# Reshaping a minibinder against a DUF2249 domain-containing protein

A proline, its rigid ring set in a loop beside an isoleucine, is the landmark of this site on the target, a DUF2249 domain-containing protein.

Target sequence: MAQENIELSEKPGDSGCACGHHHVEFPELDVQQIPGEVRHATIFGALEAIQPGRGLIIRTTHDPIPLLQQLGQRHPGKYNMEYLERGPQQWRIQFTLA

The starting design is a helical minibinder of 76 residues: QNFLDKIIDFIEKEFKKVVSLIDDPDIQKSLKKMFKTIKIYVKNNPSISDSLKILLLKGFYYFAMLVLEDEREKQQ

Predicted structure:
């Protein structure tokens, strides 16, 4: 498999980036691949399970504003949220513990 | 792989303990079905890293704990 699979970070054929940045090695979850009946519960639960020093990247086809609002209401100030990509093809959002 | 299977079995055991504390049998049945769905999904997707498989299953265990907490709050 070419490492572009569903649940891993995808490199869309780009190998030419020369920035000196070290990017996140956290697991990336493609939410569209989670069975629909368990998708919301699985994502919310996975975010709840993040341990100190760990993180999770959520990859979606839309800006997941309702999820972000629900998370912020239930756990004010618990997460750092960073958009790694803001569409239009996909959104990638990194969650770590604050 | 046997190590991952042991971790999955442990998470499933803890999940079942939480579900057994939930009073509503329809909620119990739904949670068990959902966990089975997630377990099959991660086991049938070899491209999912072991750490992500564990996170998804632990996450669903924590979701079951939230459901139990919500049920207890309503019974006050």
């Amino acid at each position: 498999m070419a490492q572009e699979n569903i649940e891993l970070s995808e490199k869309p054929g780009d190998s030419g980036c020369a920035c000196g940045h070290h990017h996140v090695e956290f697991p990336e979850l493609d939410v569209q691949q989670i069975p629909g009946e368990v998708r919301h519960a699985t994502i919310f639960g996975a975010l709840e399970a993040i341990q100190p020093g760990r993180g999770l990247i959520i990859r979606t086809t839309h800006d997941p504003i309702p999820l972000l609002q629900q998370l912020g209401q239930r756990h004010p100030g618990k997460y750092n949220m960073e958009y790694l990509e803001r569409g239009p093809q996909q959104w990638r959002i990194q969650f770590t513990l604050a | 792989q046997n190590f991952l299977d042991k971790i999955i079995d442990f998470i499933e055991k803890e999940f079942k303990k939480v579900v057994s504390l939930i009073d509503d049998p329809d909620i119990q049945k739904s949670l068990k079905k959902m966990f089975k769905t997630i377990k099959i999904y991660v086991k049938n997707n070899p491209s999912i890293s072991d750490s992500l498989k564990i996170l998804l299953l632990k996450g669903f265990y924590y979701f079951a704990m939230l459901v139990l907490e919500d049920e207890r709050e309503k019974q006050q």

Every structure and outcome here is a computed view of the interface, and none is a laboratory measurement. At the outset, binder helix 2 lies against the target loop around Pro35, while helix 3 covers the target's neighboring helix and strands. Each candidate is built from, and compared with, the working design, meaning the best so far.

## Arginine in place of Leu55, valine in place of Leu56

What happens when adjacent helix 3 leucines become charged and shorter, respectively? The pair is predicted to impair binding. Binder Leu55 rests on target Ala46, Ala49 and Leu56, and binder Leu56 on target Leu29 and Thr42. The candidate cannot be placed reliably, perhaps because this largely nonpolar patch accommodates charge poorly. Both leucines stay.

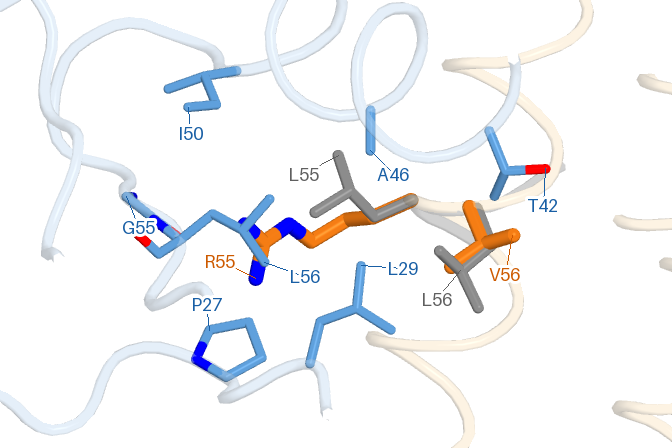
Arginine and valine in place of binder Leu55 and Leu56, overlaid on the earlier pose near target Leu29, Thr42 and Ala46, with old side chains gray, new ones orange and target residues blue. Dashes in these pictures mark polar contacts in a single prediction; the description keeps to bonds found in a majority of the models.

## Tyrosine in place of Lys58

Does trading a helix 3 charge for a ring matter? Predicted binding is about the same. Lysine only grazes target Ala49 and Gln51, and tyrosine only grazes Ala49, so little seems at stake in this pose. Lys58 stays.

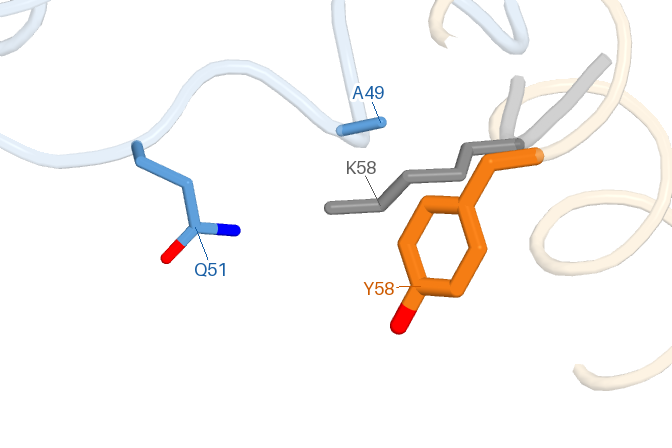
Tyrosine in place of binder Lys58, beside target Ala49 and Gln51.

## Tyrosine in place of Ile38, glutamine in place of Leu55, asparagine in place of Tyr62

How do more polar side chains on helices 2 and 3 fare? The predicted effect is negative. Binder Ile38 touches target Val38, binder Leu55 covers its nonpolar patch, and binder Tyr62 meets target Glu48 and Ala49. No dependable pose emerges afterward, so lost hydrophobic packing is only a possible cause. None is kept.

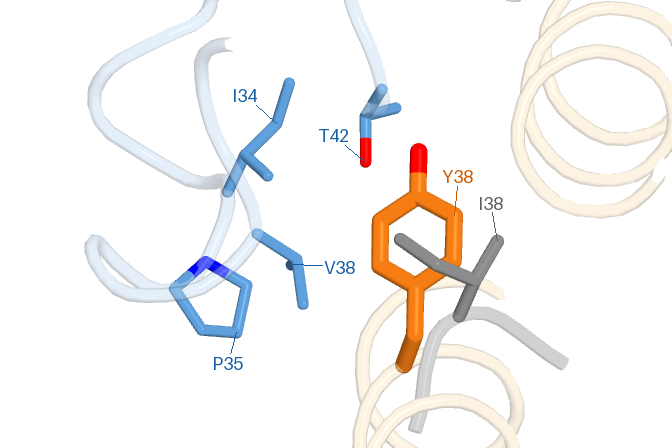
Tyrosine in place of binder Ile38, near target Ile34, Pro35, Val38 and Thr42.

## Arginine in place of Leu52, valine in place of Leu55, aspartate in place of Tyr62

What do two charges and a shorter side chain do to helix 3? They are predicted to impair binding and are dropped. Binder Leu52 lies on target Pro27, and the other two originals also supply packing. The candidate's placement is uncertain, but burying charges while shedding nonpolar surface is plausibly costly.

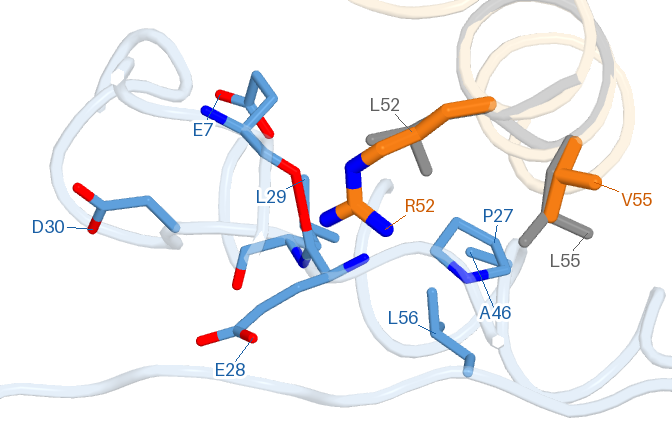
Arginine and valine in place of binder Leu52 and Leu55, overlaid on the earlier pose near target Pro27, Leu29 and Leu56.

## Valine in place of Ile38, arginine in place of Leu56

What if helix 2 loses a carbon while helix 3 gains a charge? The predicted effect is negative, leaving the working design unchanged. The original side chains cover target Val38, Leu29 and Thr42, whereas the candidate finds no convincing position. Arginine may be hard to bury here, though its effect is not isolated.

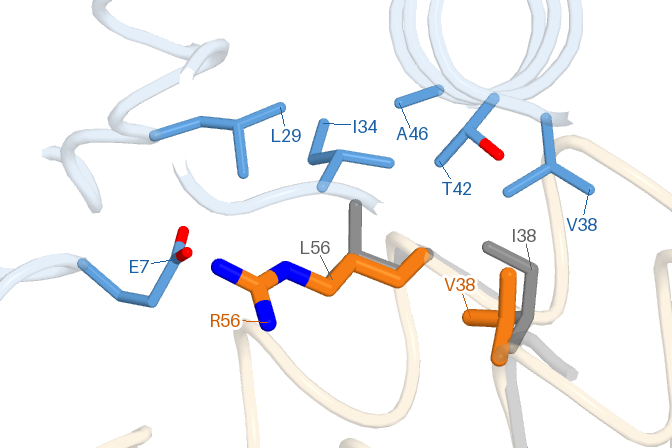
Valine and arginine in place of binder Ile38 and Leu56, overlaid on the earlier pose near target Leu29, Val38 and Thr42.

## Leucine in place of Tyr41, isoleucine in place of Leu66

How do these aliphatic substitutions on helices 2 and 3 compare? The predicted effect is roughly neutral. Binder Tyr41 lies against target Gln33, Ile34 and Pro35, which leucine merely brushes. Isoleucine preserves the contact with target Glu48. The contacts do not explain why the looser fit costs so little, and neither substitution is adopted.

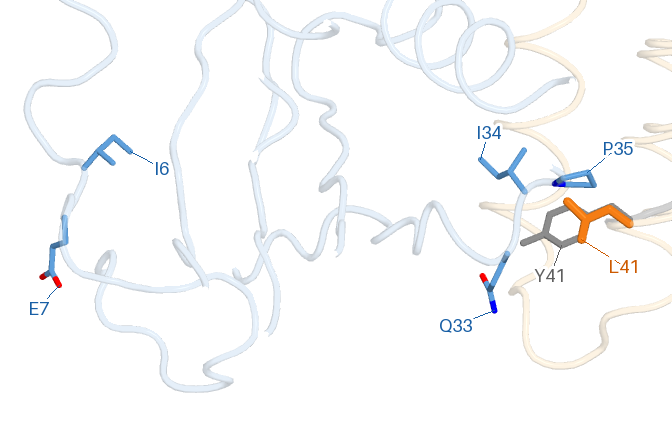
Leucine in place of binder Tyr41, beside target Gln33, Ile34 and Pro35.

## Tyrosine in place of Phe63

What does one added hydroxyl on helix 3 do? It is predicted to improve binding greatly, and Tyr63 enters the working design. Both rings sit on target Ala41. Target Thr42 exchanges binder Leu56 for Phe60 as a partner, and binder Ile38 leaves target Val38. A polar tip may suit a partly exposed ring, but these contacts do not account for so large a gain.

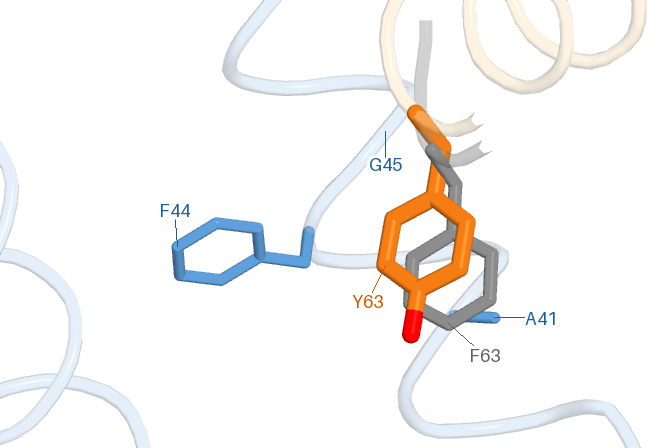
Tyrosine in place of binder Phe63, near target Ala41, Phe44 and Gly45.

## Glutamate in place of Tyr41

How does an acid fare at this helix 2 position? The predicted effect is strongly negative. In the working design, tyrosine hydrogen-bonds to the backbone of target Gln33 and covers Gln33, Ile34 and Pro35. Glutamate yields no trustworthy pose, plausibly because it offers no ring to the proline and normally cannot donate a hydrogen bond. Tyr41 stays.

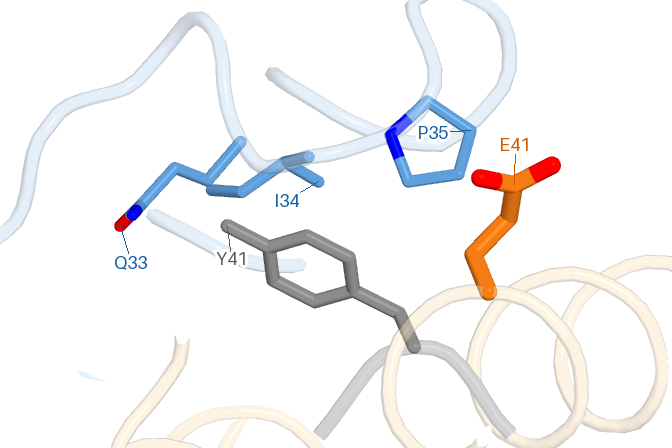
Glutamate in place of binder Tyr41, beside target Gln33, Ile34 and Pro35.

## Methionine in place of Leu56

What comes of a longer, more flexible side chain on helix 3? It is predicted to impair binding and is set aside. Leucine touches target Leu29, while methionine reaches Ile34 and Thr42 in a shifted pose. Binder Ile38 regains target Val38, but binder Thr37 and Phe60 lose their packing against target Glu37 and Thr42, possibly a poor exchange.

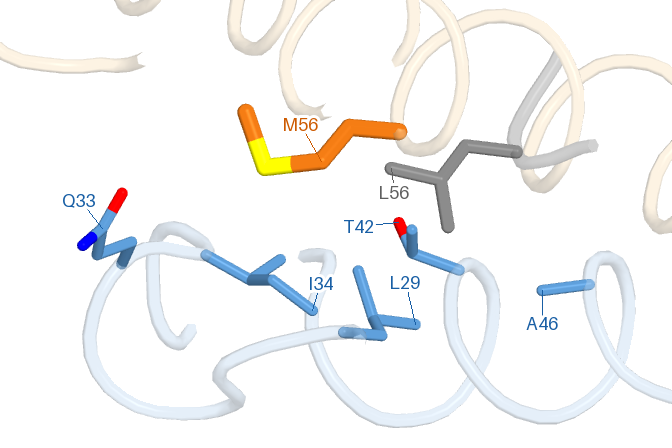
Methionine in place of binder Leu56, near target Leu29, Ile34 and Thr42.

## Histidine in place of Tyr41, methionine in place of Leu56, isoleucine in place of Leu66

How does this combination across helices 2 and 3 fare? The predicted effect is positive, and all three join the working design. Histidine retains tyrosine's hydrogen bond to the target Gln33 backbone and its contact with Pro35. Methionine trades target Leu29 for Ile34, and isoleucine trades target Arg74 for Phe44 while keeping Glu48.

As the pose moves, binder Thr37 hydrogen-bonds to target Glu37, and binder Ile38 and Leu55 reach target Val38 and Leu29, though some other packing lapses. Since methionine alone is unfavorable, the gain seems to need one or both companions.

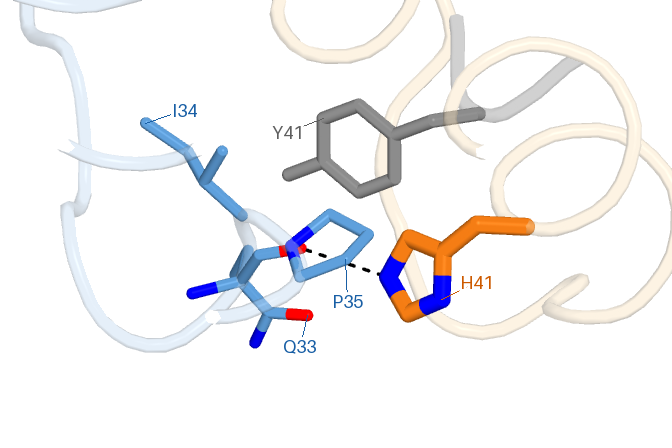
Histidine in place of binder Tyr41, beside target Gln33, Ile34 and Pro35.

## Tryptophan in place of Tyr62, lysine in place of Ile66

What follows from a larger ring and a positive charge on helix 3? Together they are predicted to improve binding, and both are carried forward. Tryptophan keeps tyrosine's seat on target Gly45 and Ala49 and adds a hydrogen bond to the Ile6 backbone. Lysine gives up target Phe44 but stays against the oppositely charged Glu48.

Binder Phe10 and Glu14 now meet target Ile6, and binder Leu55 meets target Leu8. Engaging this N-terminal stretch may outweigh the lost salt bridge between binder Asp70 and target Arg74, although neither substitution can claim sole credit.

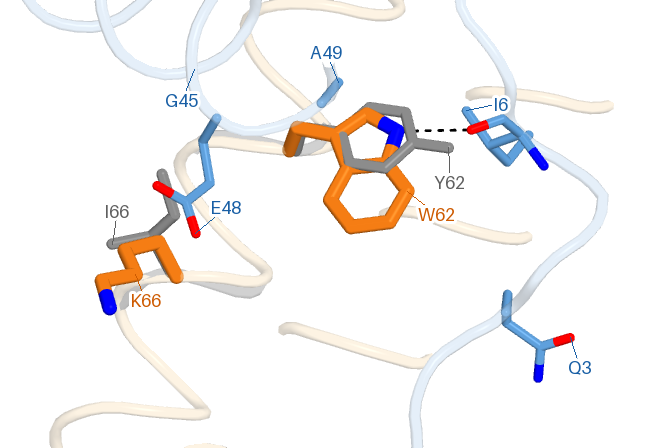
Tryptophan and lysine in place of binder Tyr62 and Ile66, with the old binder overlaid on the new pose near target Ile6, Gly45, Glu48 and Ala49.

## Isoleucine in place of Thr37

Does this helix 2 hydroxyl matter? Predicted binding is essentially unchanged. Both side chains touch target Pro35 and Glu37. Isoleucine forfeits the hydrogen bond to Glu37 but adds contact with target Val38, which may compensate. Thr37 stays.

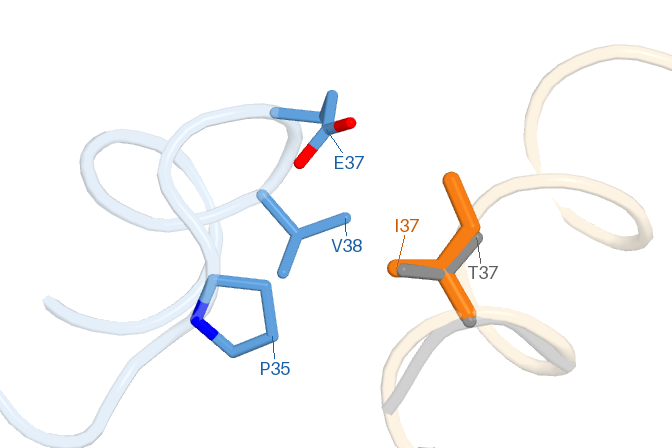
Isoleucine in place of binder Thr37, near target Pro35, Glu37 and Val38.

## Lysine in place of Met34

What if this long helix 2 side chain carries a charge? The predicted effect is negative, so Met34 stays. Either residue touches target Val38, which binder Phe60 now also reaches. However, binder Lys58 loses its packing against target Glu7 and Leu8, and binder Lys66 leaves target Glu48. The cost may therefore be indirect.

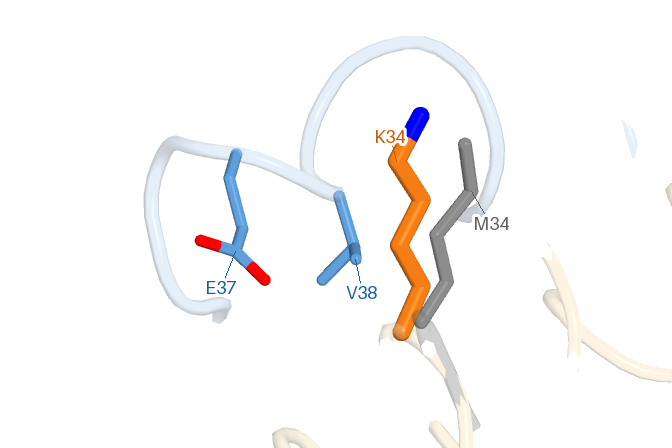
Lysine in place of binder Met34, beside target Glu37 and Val38.

## Glutamine in place of Thr37, valine in place of Leu55

How does lengthening a helix 2 residue while shortening one on helix 3 turn out? It is predicted to impair binding severely, and neither is kept. Glutamine preserves the hydrogen bond to target Glu37 but loses threonine's packing. Leucine spans target Leu8, Pro27, Leu29 and Leu56, whereas valine reaches only Leu29, probably leaving this hydrophobic cluster underfilled.

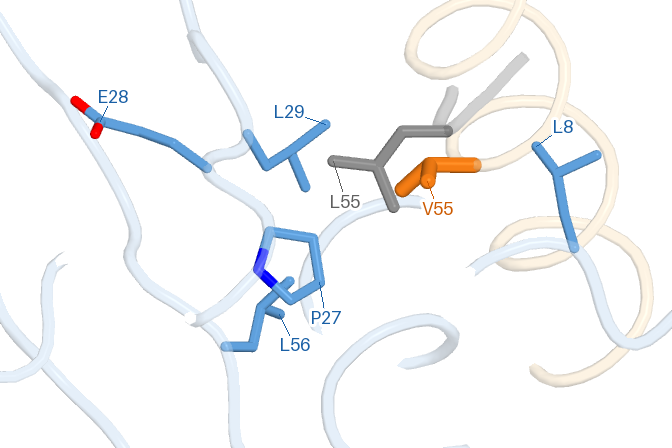
Valine in place of binder Leu55, near target Leu8, Pro27, Leu29 and Leu56.

## Phenylalanine in place of Met56, glutamine in place of Met65

What results from replacing both helix 3 methionines? The predicted effect is strongly negative, and both remain. Phenylalanine adds target Leu29 to methionine's Gln33 and Ile34 contacts, while glutamine loses a faint touch on the target's first residues. The binder shifts, its Glu14 and Tyr61 leaving target Ile6 and its Leu52 leaving target Gln33. The rigid ring may be displacing it, but is not tested alone.

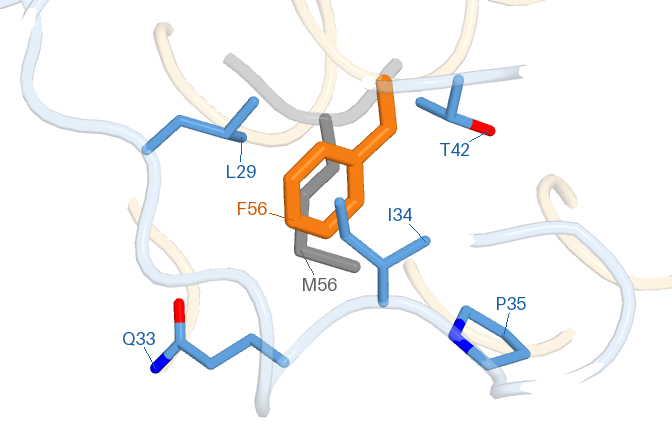
Phenylalanine in place of binder Met56, near target Leu29, Gln33 and Ile34.

## Isoleucine in place of Leu52, alanine in place of Trp62

What happens when helix 3 has a branch moved and a ring removed? This is predicted to impair binding greatly and is discarded. Isoleucine meets target Pro27 instead of Leu29 and Gln33. Alanine keeps target Gly45 but loses Ala49 and the Ile6 hydrogen bond. The shifted binder gains some packing elsewhere, apparently too little to offset lost contacts with target Ile6 and Leu8.

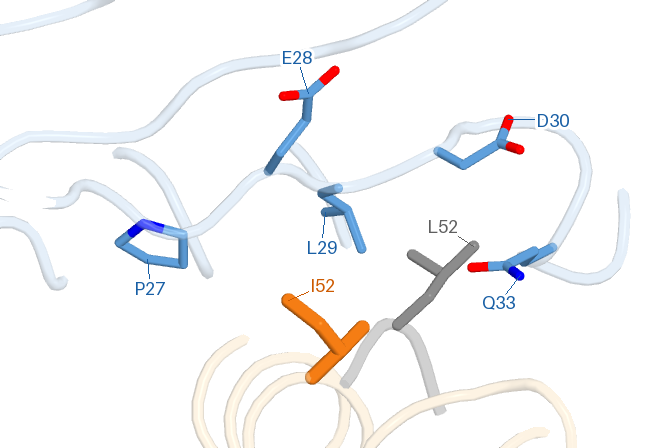
Isoleucine in place of binder Leu52, near target Pro27, Leu29 and Gln33.

## Methionine in place of Glu14, aspartate in place of Leu55

What if helix 1 loses an acid and helix 3 gains one? The predicted effect is sharply negative, so both originals stay. Binder Glu14 touches target Ile6, and binder Leu55 fills the hydrophobic cluster. The candidate has no reliable placement, and aspartate's charge among the target's leucines is the likelier cause.

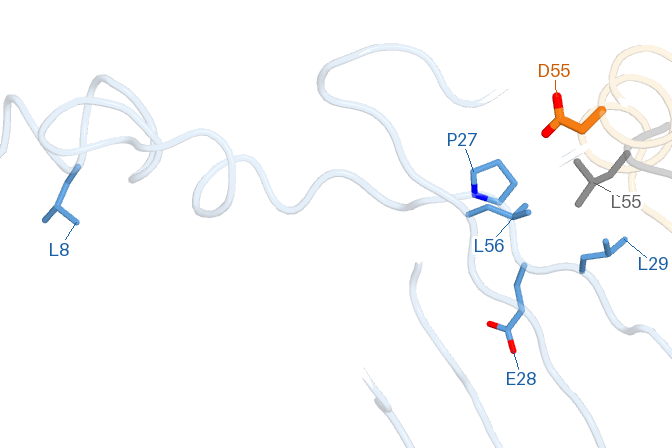
Aspartate in place of binder Leu55, near target Leu8, Pro27, Leu29 and Leu56.

## Arginine in place of Glu14, phenylalanine in place of Leu21, tryptophan in place of Phe60

How do bulkier residues on helices 1 and 3 fare? They are predicted to impair binding substantially, and none is adopted. Arginine loses glutamate's contact with target Ile6, and phenylalanine loses leucine's glancing contact with target Met1. Tryptophan keeps target Ala41, adding Val38 and a hydrogen bond to Thr42. Yet the pose moves, separating binder Thr37 from target Glu37 and binder Ile48 from target Gln33, so local gains may come at the expense of the wider fit.

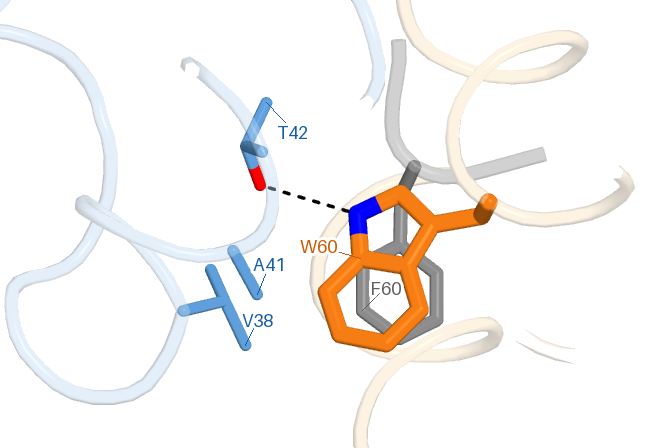
Tryptophan in place of binder Phe60, near target Val38, Ala41 and Thr42.

## Isoleucine in place of Leu52

What does this helix 3 substitution do alone? Its predicted effect is strongly negative, and Leu52 stays. Leucine nestles against target Leu29 and Gln33, while isoleucine only skims Leu29. The binder shifts, its Leu55 losing target Pro27 and Leu56 and its Glu14 losing target Ile6. Because the two residues are isomers, shape probably matters more here than hydrophobicity alone.

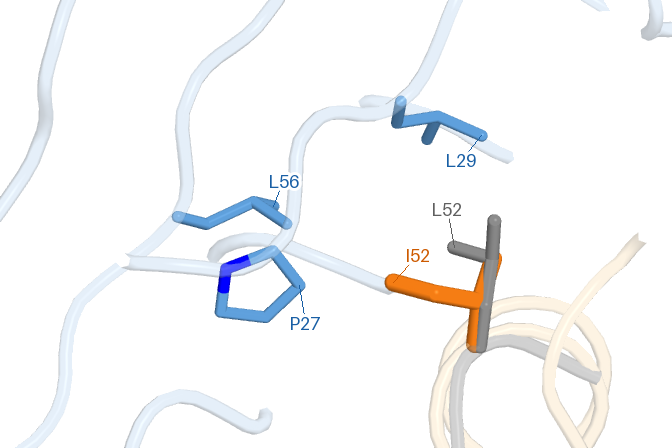
Isoleucine in place of binder Leu52, with the old binder overlaid on the new pose near target Pro27, Leu29 and Leu56.

## The resulting design and what the target favors

The best design carries His41, Met56, Trp62, Tyr63 and Lys66. It has a confidently modelled interface and is predicted to bind far better than the start.

Final sequence: QNFLDKIIDFIEKEFKKVVSLIDDPDIQKSLKKMFKTIKIHVKNNPSISDSLKILMLKGFYWYAMKVLEDEREKQQ

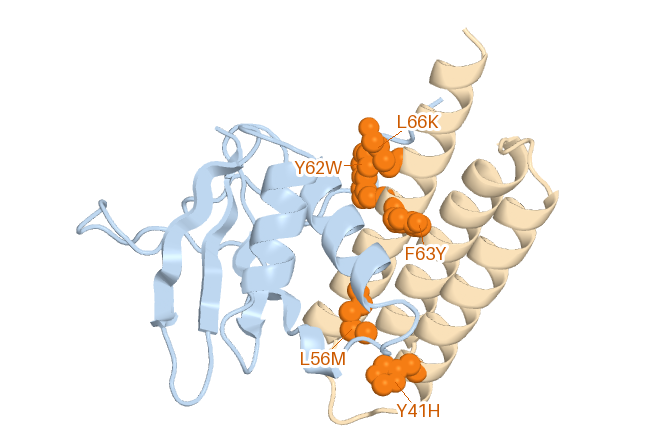
The whole final complex, with the target pale blue, the binder pale orange and side chains that differ from the start as orange spheres.

The predictions favor a helix 3 core with leucines at binder positions 52 and 55, fitted around target Leu29. They also favor aromatic rings over the target helix's small residues: binder Tyr63, the clearest single gain, on target Ala41, and binder Trp62 on target Gly45 and Ala49, where it also hydrogen-bonds to the Ile6 backbone. The gain with Trp62 is shared with Lys66, and Met56 is favored only in combination.

On helix 2, the favored designs place a hydrogen-bonding ring at position 41 against target Pro35, and methionine rather than lysine at position 34. Position 37 accepts threonine or isoleucine.

The predictions argue against charge at binder positions 34 and 41 and against isoleucine at 52. Less directly, because these come with other substitutions, they also disfavor charge at 52, 55 or 56, smaller residues at 55 or 62, and bulkier aromatics at 56 or 60.